Mutating a nanobody against the endonuclease VapC

The target is the tRNA(fMet)-specific endonuclease VapC from Methanobrevibacter.

Target sequence: MSKPYFLDTSFIIAYAIATDNHHIKTEHLEDIILNNPCHINNGILNECITVSYNKTKSLKISQEVYYIIIDNFKILNEYNIVNYNAKTMDLFNKHNGKLSFTDSGIITTMKENNIFDLLTFDTQFKKENSINVIDK

Starting nanobody, numbered sequentially rather than by an antibody scheme: QVQLVESGGGLVQPGGSLRLSCAASGSIFPASTVGWYRQAPGEQRESVASMTRNGRTDYADSVKGRFTISRDNAKNTVALQMNSLKPEDTAVYYCHALGTRRFRIKEYWGQGTQVTVSS

Predicted structure:
């Protein structure tokens, strides 16, 4: 039985790009990615393209990251969520700005879509009790 | 293991033409960004030409208008047509592909083929 997962930028970059410091950590998570529906939102798409370029200085690699996302992941449109900005601002305040507005938007998107498992290497997410962080 | 094999290099006089070809041992090119890099002795390897899987091309400024990249997905080959060759084009030319396997980016390089432009 498959179950939905949400991915953030740190995980996607580490998984896709062999030179990332966290790439080796993703080896045990490959079966999850290949066998379950994987989700992001628009904020994560925007970050992935920019971060992959900043990290590699390669438009070619950023383009491959784009293709991986478009071909294989579901993009949930966070702006379809009623009161998305207000809900996300509440989470940003709850975490005292330690989670960025984009990262707080991940939690909003996950809760509104009944997704509770997040693949990330950002440990700040472990402070959010409503989600399960998967980093191993 | 997918391998890339270049051919078509050699010695040519200034103003001449060469056509490089690159064959892959597996069918990776239809879903790959393909390209050609070159490296002269003592220089860094530089991108010469690339083509995305949707056909968008990019060329180094030094070769624009003289070099043309193409691909033949049925033959699983990539080519570089080099016209109006100059001594500064002398280098080892490498076939390159970026693709995706199991949602990970995979990079492939050929062994290189020497191009020498000299009288």
């Amino acid at each position: 039985m498959s179950k939905p997962y949400f991915l953030d930028t740190s995980f996607i970059i580490a998984y896709a790009i062999a030179t990332d410091n966290h790439h080796i950590k993703t080896e045990h998570l490959e079966d999850i990615i290949l066998n379950n529906p994987c989700h992001i939102n628009n904020g994560i798409l925007n970050e992935c393209i920019t971060v992959s370029y900043n990290k590699t200085k390669s438009l070619k690699i950023s383009q491959e990251v784009y293709y991986i996302i478009i071909d294989n992941f579901k993009i949930l449109n966070e702006y379809n969520i009623v009161n998305y900005n207000a809900k996300t601002m509440d989470l940003f305040n709850k975490h005292n700005g330690k989670l960025s507005f984009t990262d707080s938007g991940i939690i909003t998107t996950m809760k509104e879509n009944n997704i509770f498992d997040l693949l990330t290497f950002d440990t700040q997410f472990k402070k959010e009790n409503s989600i399960n962080v998967i980093d191993k | 293991q997918v391998q890339l094999v270049e051919s078509g290099g050699g010695l040519v006089q200034p103003g001449g033409s060469l056509r490089l070809s690159c064959a892959a041992s597996g069918s990776i090119f239809p879903a790959s960004t393909v390209g050609w890099y070159r490296q002269a002795p003592g220089e860094q390897r530089e991108s010469v030409a690339s083509m995305t899987r949707n056909g968008r091309t990019d060329y180094a400024d030094s070769v624009k208008g003289r070099f043309t990249i193409s691909r033949d997905n049925a033959k699983n080959t990539v080519a570089l047509q080099m016209n109006s060759l100059k001594p500064e084009d002398t280098a080892v030319y490498y076939c390159h592909a970026l693709g995706t396997r199991r949602f990970r980016i995979k990079e492939y390089w050929g062994q290189g083929t020497q191009v020498t432009v000299s009288s």

All structures and binding effects described here are computed predictions, not experimental measurements.

Round 1. Problem: The starting nanobody is the first reference. Its CDR3 residue Arg104 forms a salt bridge with target Glu30, hydrogen-bonds to Thr26 and the Tyr15 backbone, and lies against Tyr15 and His23. What does Arg104Leu do? Solution: Predicted binding is far weaker, and the mutation is dropped. The variant cannot be placed reliably on the target. Leucine has neither charge nor side-chain hydrogen-bond donors, so it probably leaves this polar site unsatisfied.

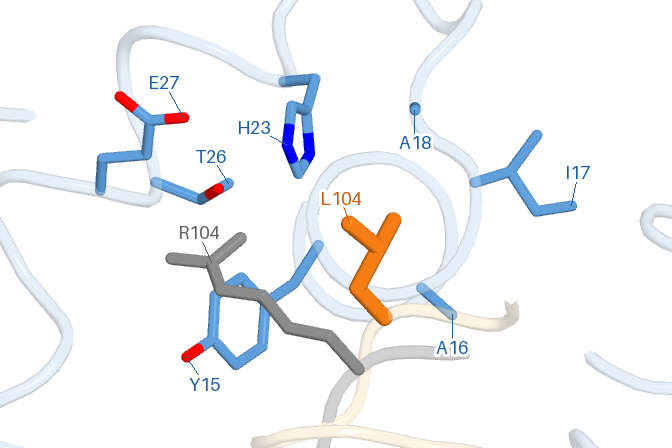
Arg104Leu near target Tyr15, His23 and Thr26, with the old side chain gray, the new one orange and target residues blue. In every panel, a dashed line is a polar contact in that particular model; the text counts only contacts that most of the models share.

Round 2. Problem: Ile105 in CDR3 makes a backbone-to-backbone hydrogen bond with target Ala16 and rests on Ala16 and Glu64. How does Ile105Thr fare? Solution: The modelled interface deteriorates sharply, so isoleucine stays. No dependable binding geometry emerges. Threonine could make the same backbone bond, which suggests that the larger, nonpolar side chain matters here.

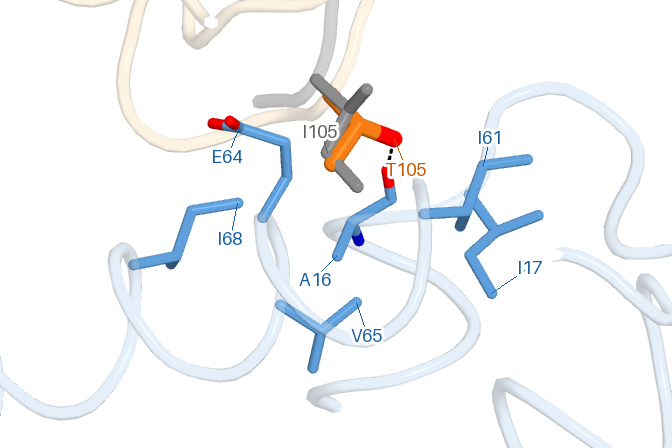
Ile105Thr with target Ala16, Ile61, Glu64 and Ile68.

Round 3. Problem: Asn54 in CDR2 grazes target Tyr67. In CDR3, Arg102 pairs with target Glu30, leans on Leu34 and makes a backbone hydrogen bond to Tyr15, while Phe103 sits among target Tyr15, Ile33, Leu34 and Asn72. What follows from Asn54Leu, Arg102Trp and Phe103Ile together? Solution: Predicted affinity decreases greatly, and the reference stands. The complex is too uncertain to assign contacts. Losing the Arg102 salt bridge is a plausible cost, but no single mutation can be blamed.

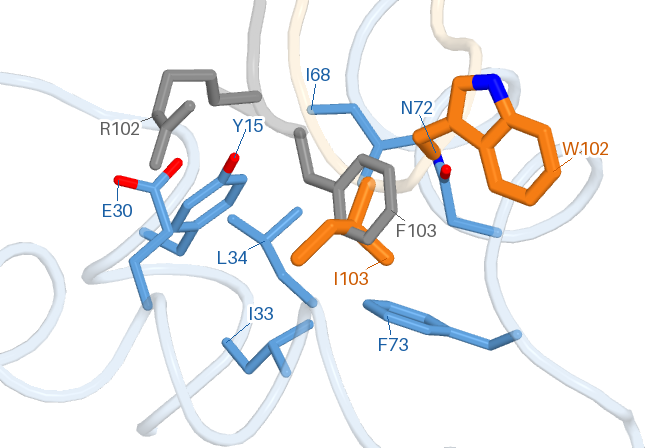
Arg102Trp and Phe103Ile with target Tyr15, Glu30, Ile33 and Leu34.

Round 4. Problem: In CDR3, Leu98 lies against target Lys60, Ile61 and Glu64, Gly99 brushes target Glu64, and Phe103 covers the patch around target Ile33. What is the effect of Leu98Ala, Gly99Arg and Phe103Thr? Solution: The combination is computed to be highly unfavorable and is discarded. Its position on the target is unresolved. Shrinking the hydrophobic side chains could remove packing, and arginine could crowd the loop, but these effects cannot be separated.

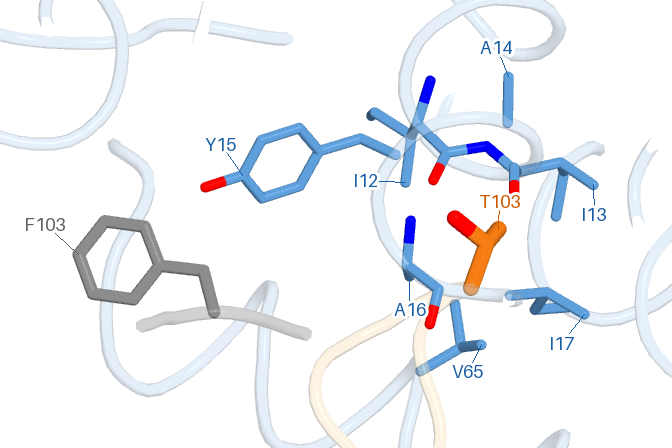
Phe103Thr, with the variant laid onto the earlier design's pose, near target Tyr15, Ala16 and Val65.

Round 5. Problem: Thr52 in CDR2 makes only glancing contact with target Gln63 and Tyr67. What happens with Thr52Asn? Solution: The modelled interface improves, and this variant becomes the reference. Asn52 hydrogen-bonds to target Gln63, as does binder Thr33 now, and binder Ile105 gains contact with target Ile61. The asparagine amide reaches farther than the threonine hydroxyl, which probably lets it engage these polar neighbors.

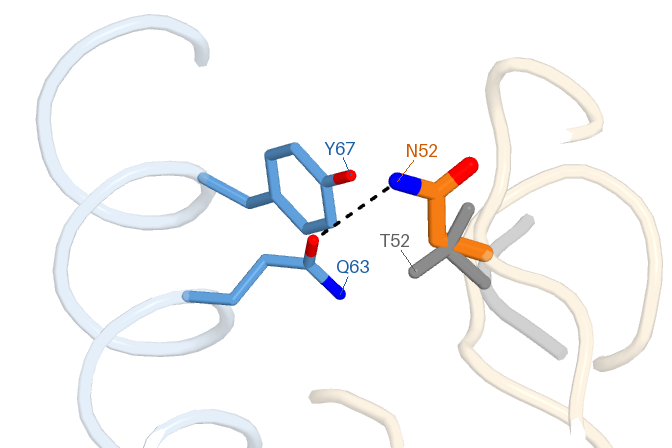
Thr52Asn with target Gln63 and Tyr67.

Round 6. Problem: In the new reference, Thr100 of CDR3 rests against target Ile68. How does Thr100Ser, which removes a methyl group, compare? Solution: Predicted affinity increases, and Ser100 joins Asn52 in the reference. Serine keeps the Ile68 contact and adds a backbone hydrogen bond to target Glu64. Meanwhile, binder Thr33 loses its bond to Glu64, and binder Ile105 its contact with Ile68. The unbranched side chain may let the loop settle into a better overall fit.

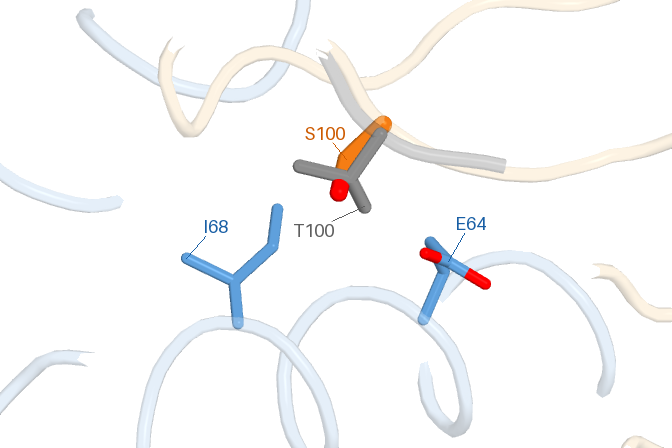
Thr100Ser with target Glu64 and Ile68.

Round 7. Problem: Asn54 in CDR2 only just reaches target Tyr67. What does Asn54Asp change? Solution: Predicted binding is about the same, so the reference keeps asparagine. Asp54 does form a hydrogen bond with Tyr67, but the cost of drawing a charged group away from water may cancel the benefit.

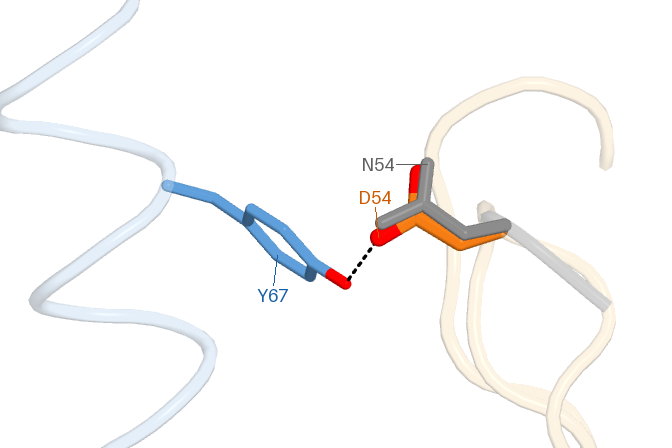
Asn54Asp beside target Tyr67.

Round 8. Problem: Arg56 in CDR2 has no persistent contact with the target. What comes of Arg56Val? Solution: Predicted affinity is essentially unchanged, and the mutation is not carried forward. Valine finds no regular partner either, which probably explains why so different a side chain matters so little.

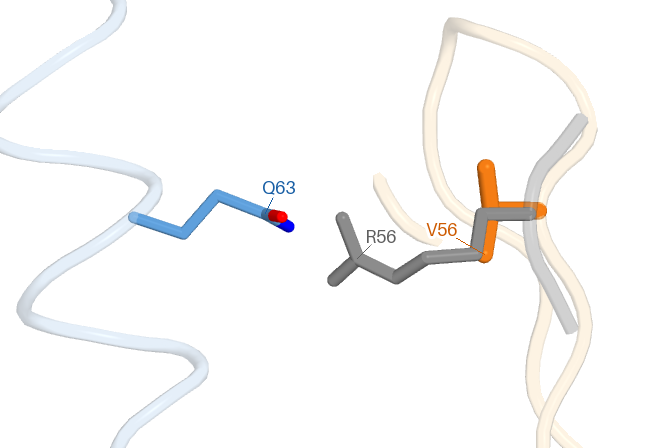
Arg56Val with target Gln63.

Round 9. Problem: Binder Leu98 now sits against target Lys60 and Ile61. How does the similarly sized but polar replacement Leu98Asn perform? Solution: The modelled interaction gets much weaker, and leucine is retained. No trustworthy arrangement of the complex is found. An amide is probably a poor match for the hydrocarbon of isoleucine and the lysine stem.

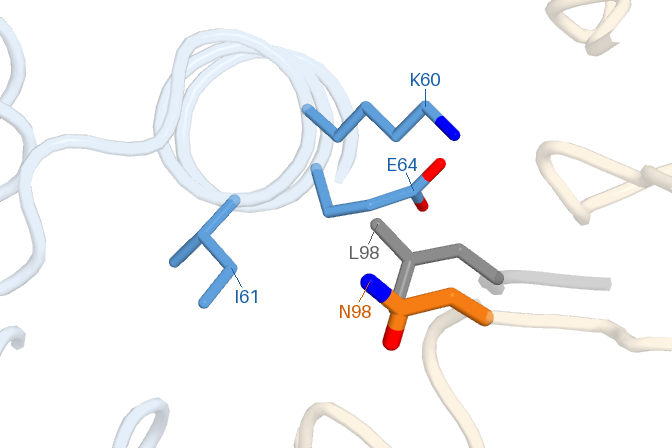
Leu98Asn with target Lys60, Ile61 and Glu64.

Round 10. Problem: Arg53 in CDR2 lies along target Tyr67 and forms a salt bridge with Asp71. What is the result of Arg53His? Solution: Predicted affinity decreases steeply, leaving the reference in place. His53 touches target Tyr67 and Glu64 and hydrogen-bonds to the latter, but the salt bridge is gone. Binder Thr33 and Asn52 lose their bonds to target Gln63, and binder Arg102 loses its packing against target Glu30. Shorter and mostly neutral, histidine seems unable to take over the link to Asp71.

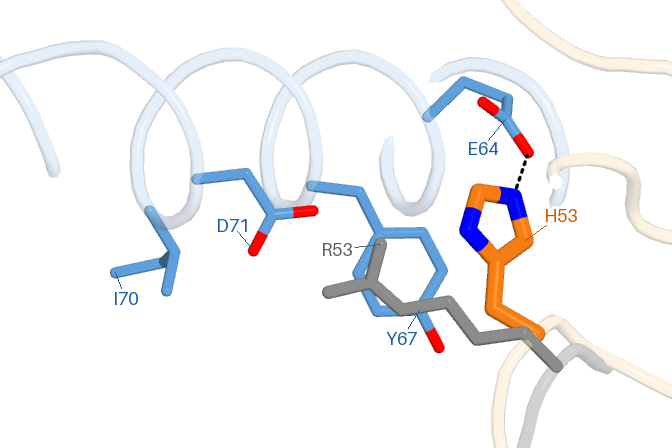
Arg53His with target Glu64, Tyr67 and Asp71.

Round 11. Problem: Arg53Leu puts a nonpolar side chain at the same binder position, where arginine meets target Tyr67 and Asp71. How does it fare? Solution: This mutation is computed to be very unfavorable and is set aside. Leu53 holds no lasting target contact. Binder Ser100 gains packing against target Glu64, but the bonds from Thr33 and Asn52 to target Gln63 vanish, as does the contact of Ile105 with target Ile61. Hydrophobicity apparently cannot replace arginine's reach and charge.

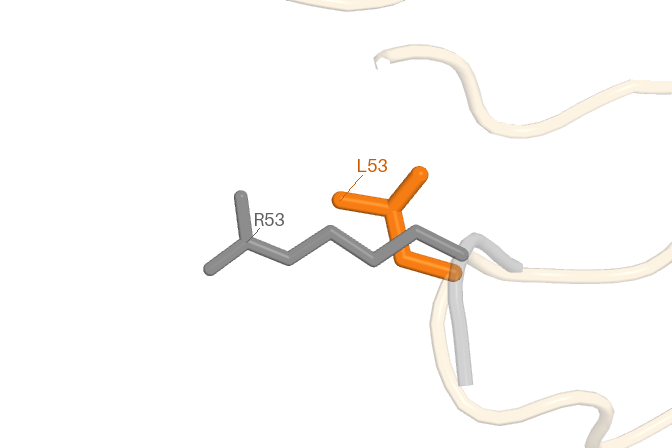
Arg53Leu, with the old binder laid onto the new pose and no target residue close enough to draw.

Round 12. Problem: What if Arg53Ser gives the binder a small polar residue in place of its partner for target Tyr67 and Asp71? Solution: Predicted binding is much weaker, and arginine remains. Ser53 does not engage the target consistently. The same bonds to target Gln63 are lost, along with one from framework Tyr37 to target Lys60. All three replacements disturb the Gln63 bonds, suggesting that Arg53 also holds its neighbors in position.

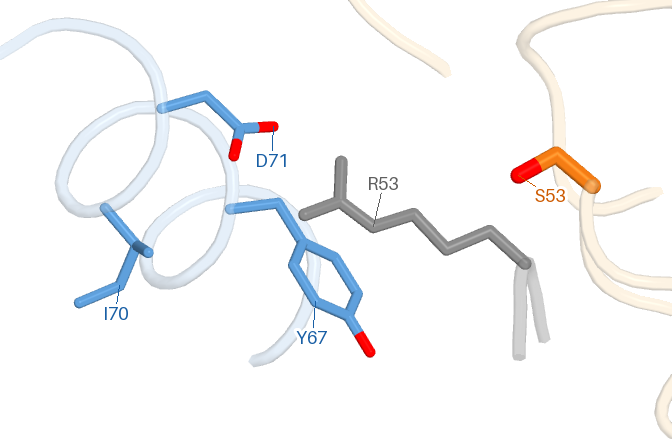
Arg53Ser with target Tyr67, Ile70 and Asp71.

Round 13. Problem: Thr33 in CDR1 hydrogen-bonds to target Gln63, and binder Phe103 occupies the patch around target Tyr15 and Ile33. Binder Ile105 pairs its backbone with target Ala16 and also contacts Ile61 and Glu64. What do Thr33Asn, Phe103Val and Ile105Pro do together? Solution: The modelled interface deteriorates severely, and none is kept. The new contacts cannot be read with confidence. Proline lacks a backbone NH and could break the Ala16 pairing, though either accompanying mutation may contribute.

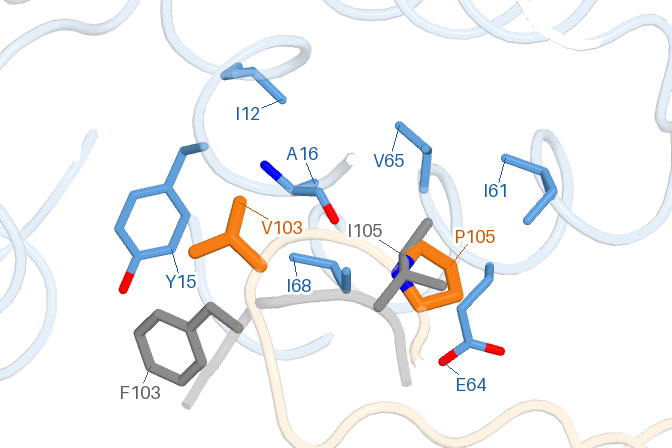
Phe103Val and Ile105Pro, with the variant laid onto the earlier design's pose, near target Tyr15, Ala16, Ile61 and Glu64.

Round 14. Problem: Binder Asn52 hydrogen-bonds to target Gln63 and Tyr67, while binder Arg53 and Arg104 form salt bridges with target Asp71 and Glu30, respectively. How do Asn52Gln, Arg53Met and Arg104His compare with the reference? Solution: The modelled interaction gets far weaker, so the set is rejected. The nanobody has no well-defined placement. Removing both arginines is a likely cause, consistent with the earlier single mutations, but each change's share is unknown.

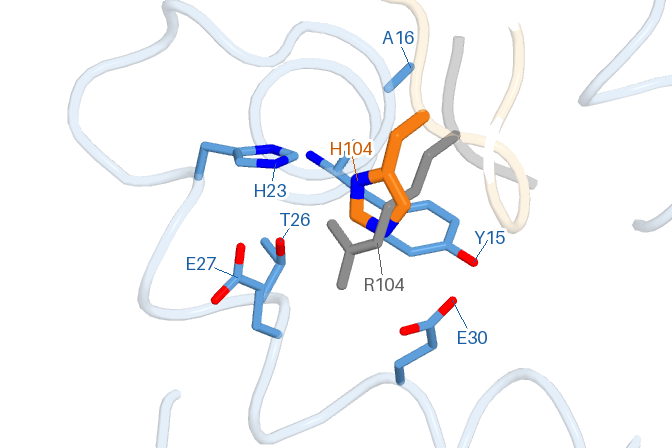
Arg104His with target Tyr15, His23, Thr26 and Glu30.

Round 15. Problem: Ala31 in CDR1 makes no sustained target contact. What does adding a positive charge through Ala31Lys do? Solution: Predicted affinity hardly moves, and the reference is unchanged. Lys31 only skims target Asp71, probably too loosely to form a useful ion pair.

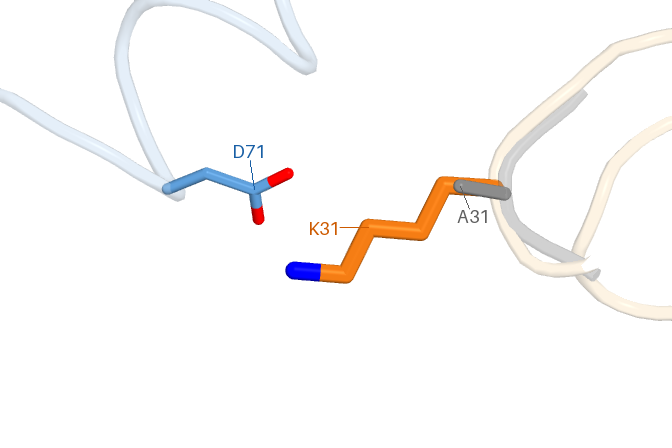
Ala31Lys near target Asp71.

Round 16. Problem: Gly99 in CDR3 lightly touches target Glu64. What happens when Gly99Ile adds a branched side chain? Solution: Predicted binding is far weaker, so glycine stays. Ile99 has no stable target partner. Binder Ser100 loses its backbone bond to Glu64 while binder Thr33 regains a bond there, and Ile105 shifts from target Ile61 to Ile68. These changes suggest that the loop's shape depends on glycine's small size or backbone freedom.

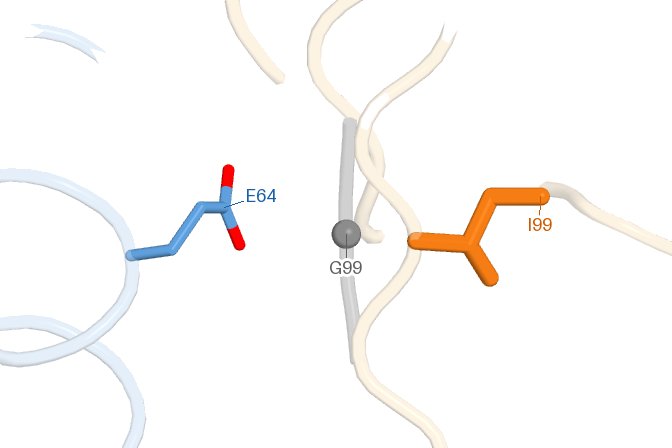
Gly99Ile with target Glu64.

Round 17. Problem: Ala31 and Ser32 in CDR1 lack regular target contacts, whereas Phe103 in CDR3 meets target Tyr15, Ile33, Leu34 and Asn72. What results from Ala31Lys, Ser32Leu and Phe103Met? Solution: The modelled interaction gets stronger, and all three mutations enter the reference. Met103 keeps target Tyr15, Ile33 and Asn72, gives up Leu34, and reaches Ile68 and Phe73. Lys31 grazes target Asp71, and Leu32 has no consistent contact. Flexible methionine may fit this largely hydrophobic patch better, and Ala31Lys alone was neutral, but neither Phe103Met nor Ser32Leu is tested separately, so the credit stays with the set.

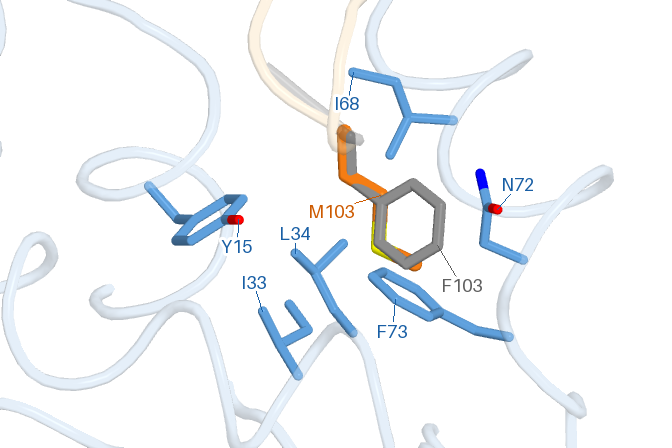
Phe103Met with target Tyr15, Ile33, Leu34, Ile68, Asn72 and Phe73.

Round 18. Problem: Binder Asn52 bonds to target Gln63 and Tyr67. In CDR3, Gly99 brushes target Glu64, while Ser100 makes a backbone bond to it and touches target Ile68. What is the effect of Asn52Glu, Gly99Ala and Ser100Asn? Solution: The set is computed to be strongly unfavorable and is not adopted. Glu52 still bonds to Gln63 and Tyr67, Ala99 still brushes Glu64, and Asn100 bonds to Glu64 and touches Ile68. Binder Thr33 switches from Gln63 to Glu64, and binder Ile105 gains Ile68. These contacts do not explain so large a loss.

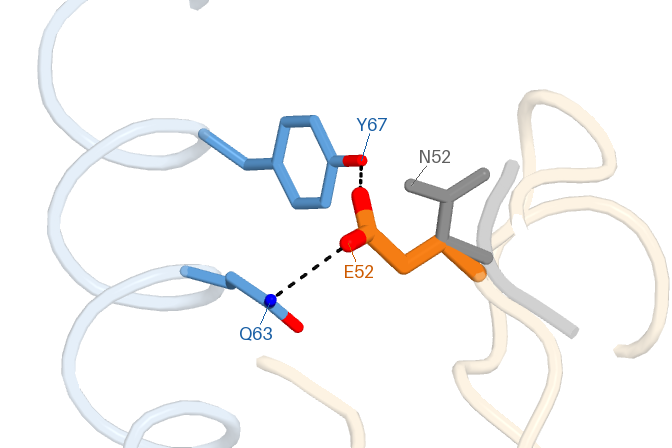
Asn52Glu with target Gln63 and Tyr67.

The best design overall is the reference from round 17, carrying Ala31Lys, Ser32Leu, Thr52Asn, Thr100Ser and Phe103Met. Its predicted binding is far stronger than that of the starting nanobody, and its interface is modelled with confidence.

Final sequence: QVQLVESGGGLVQPGGSLRLSCAASGSIFPKLTVGWYRQAPGEQRESVASMNRNGRTDYADSVKGRFTISRDNAKNTVALQMNSLKPEDTAVYYCHALGSRRMRIKEYWGQGTQVTVSS

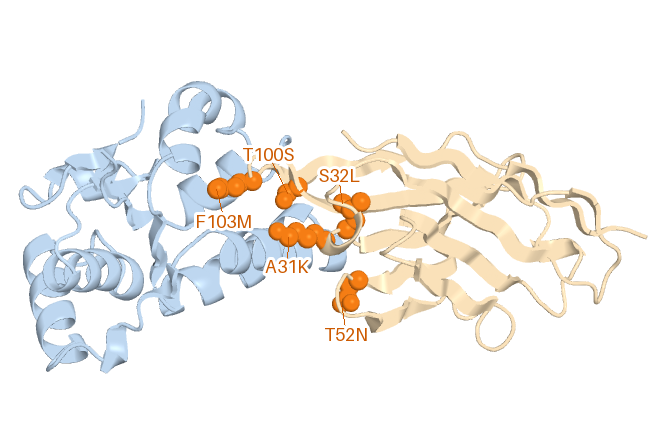
The whole final complex, with the target pale blue, the binder pale orange and the side chains that differ from the start as orange spheres.

Against this face of VapC, the predictions favor arginines that reach the target's acidic residues: binder Arg53 for target Asp71, and binder Arg104 for target Glu30 and its polar surroundings. Binder Arg102 also pairs with Glu30, although its contribution is never isolated.

The predictions also favor substantial nonpolar side chains in CDR3. Leu98 covers target Lys60 and Ile61, and Ile105 sits on target Ala16 and Ile61 while pairing its backbone with Ala16. At binder position 103, methionine or phenylalanine suits the patch around target Tyr15 and Ile33. Isoleucine, valine and threonine appear there only in combinations computed to be unfavorable.

Along the target helix bearing Gln63, Glu64 and Tyr67, the favored binder residues are compact and polar: Asn52 and Ser100, accompanied by Thr33, with framework Tyr37 bonding to nearby target Lys60. Binder positions 31, 54 and 56 tolerate the single mutations tried, without predicted gain. The changes to avoid, according to the models, are replacing Arg53 or Arg104, making Leu98 or Ile105 polar, and putting a bulky side chain at Gly99.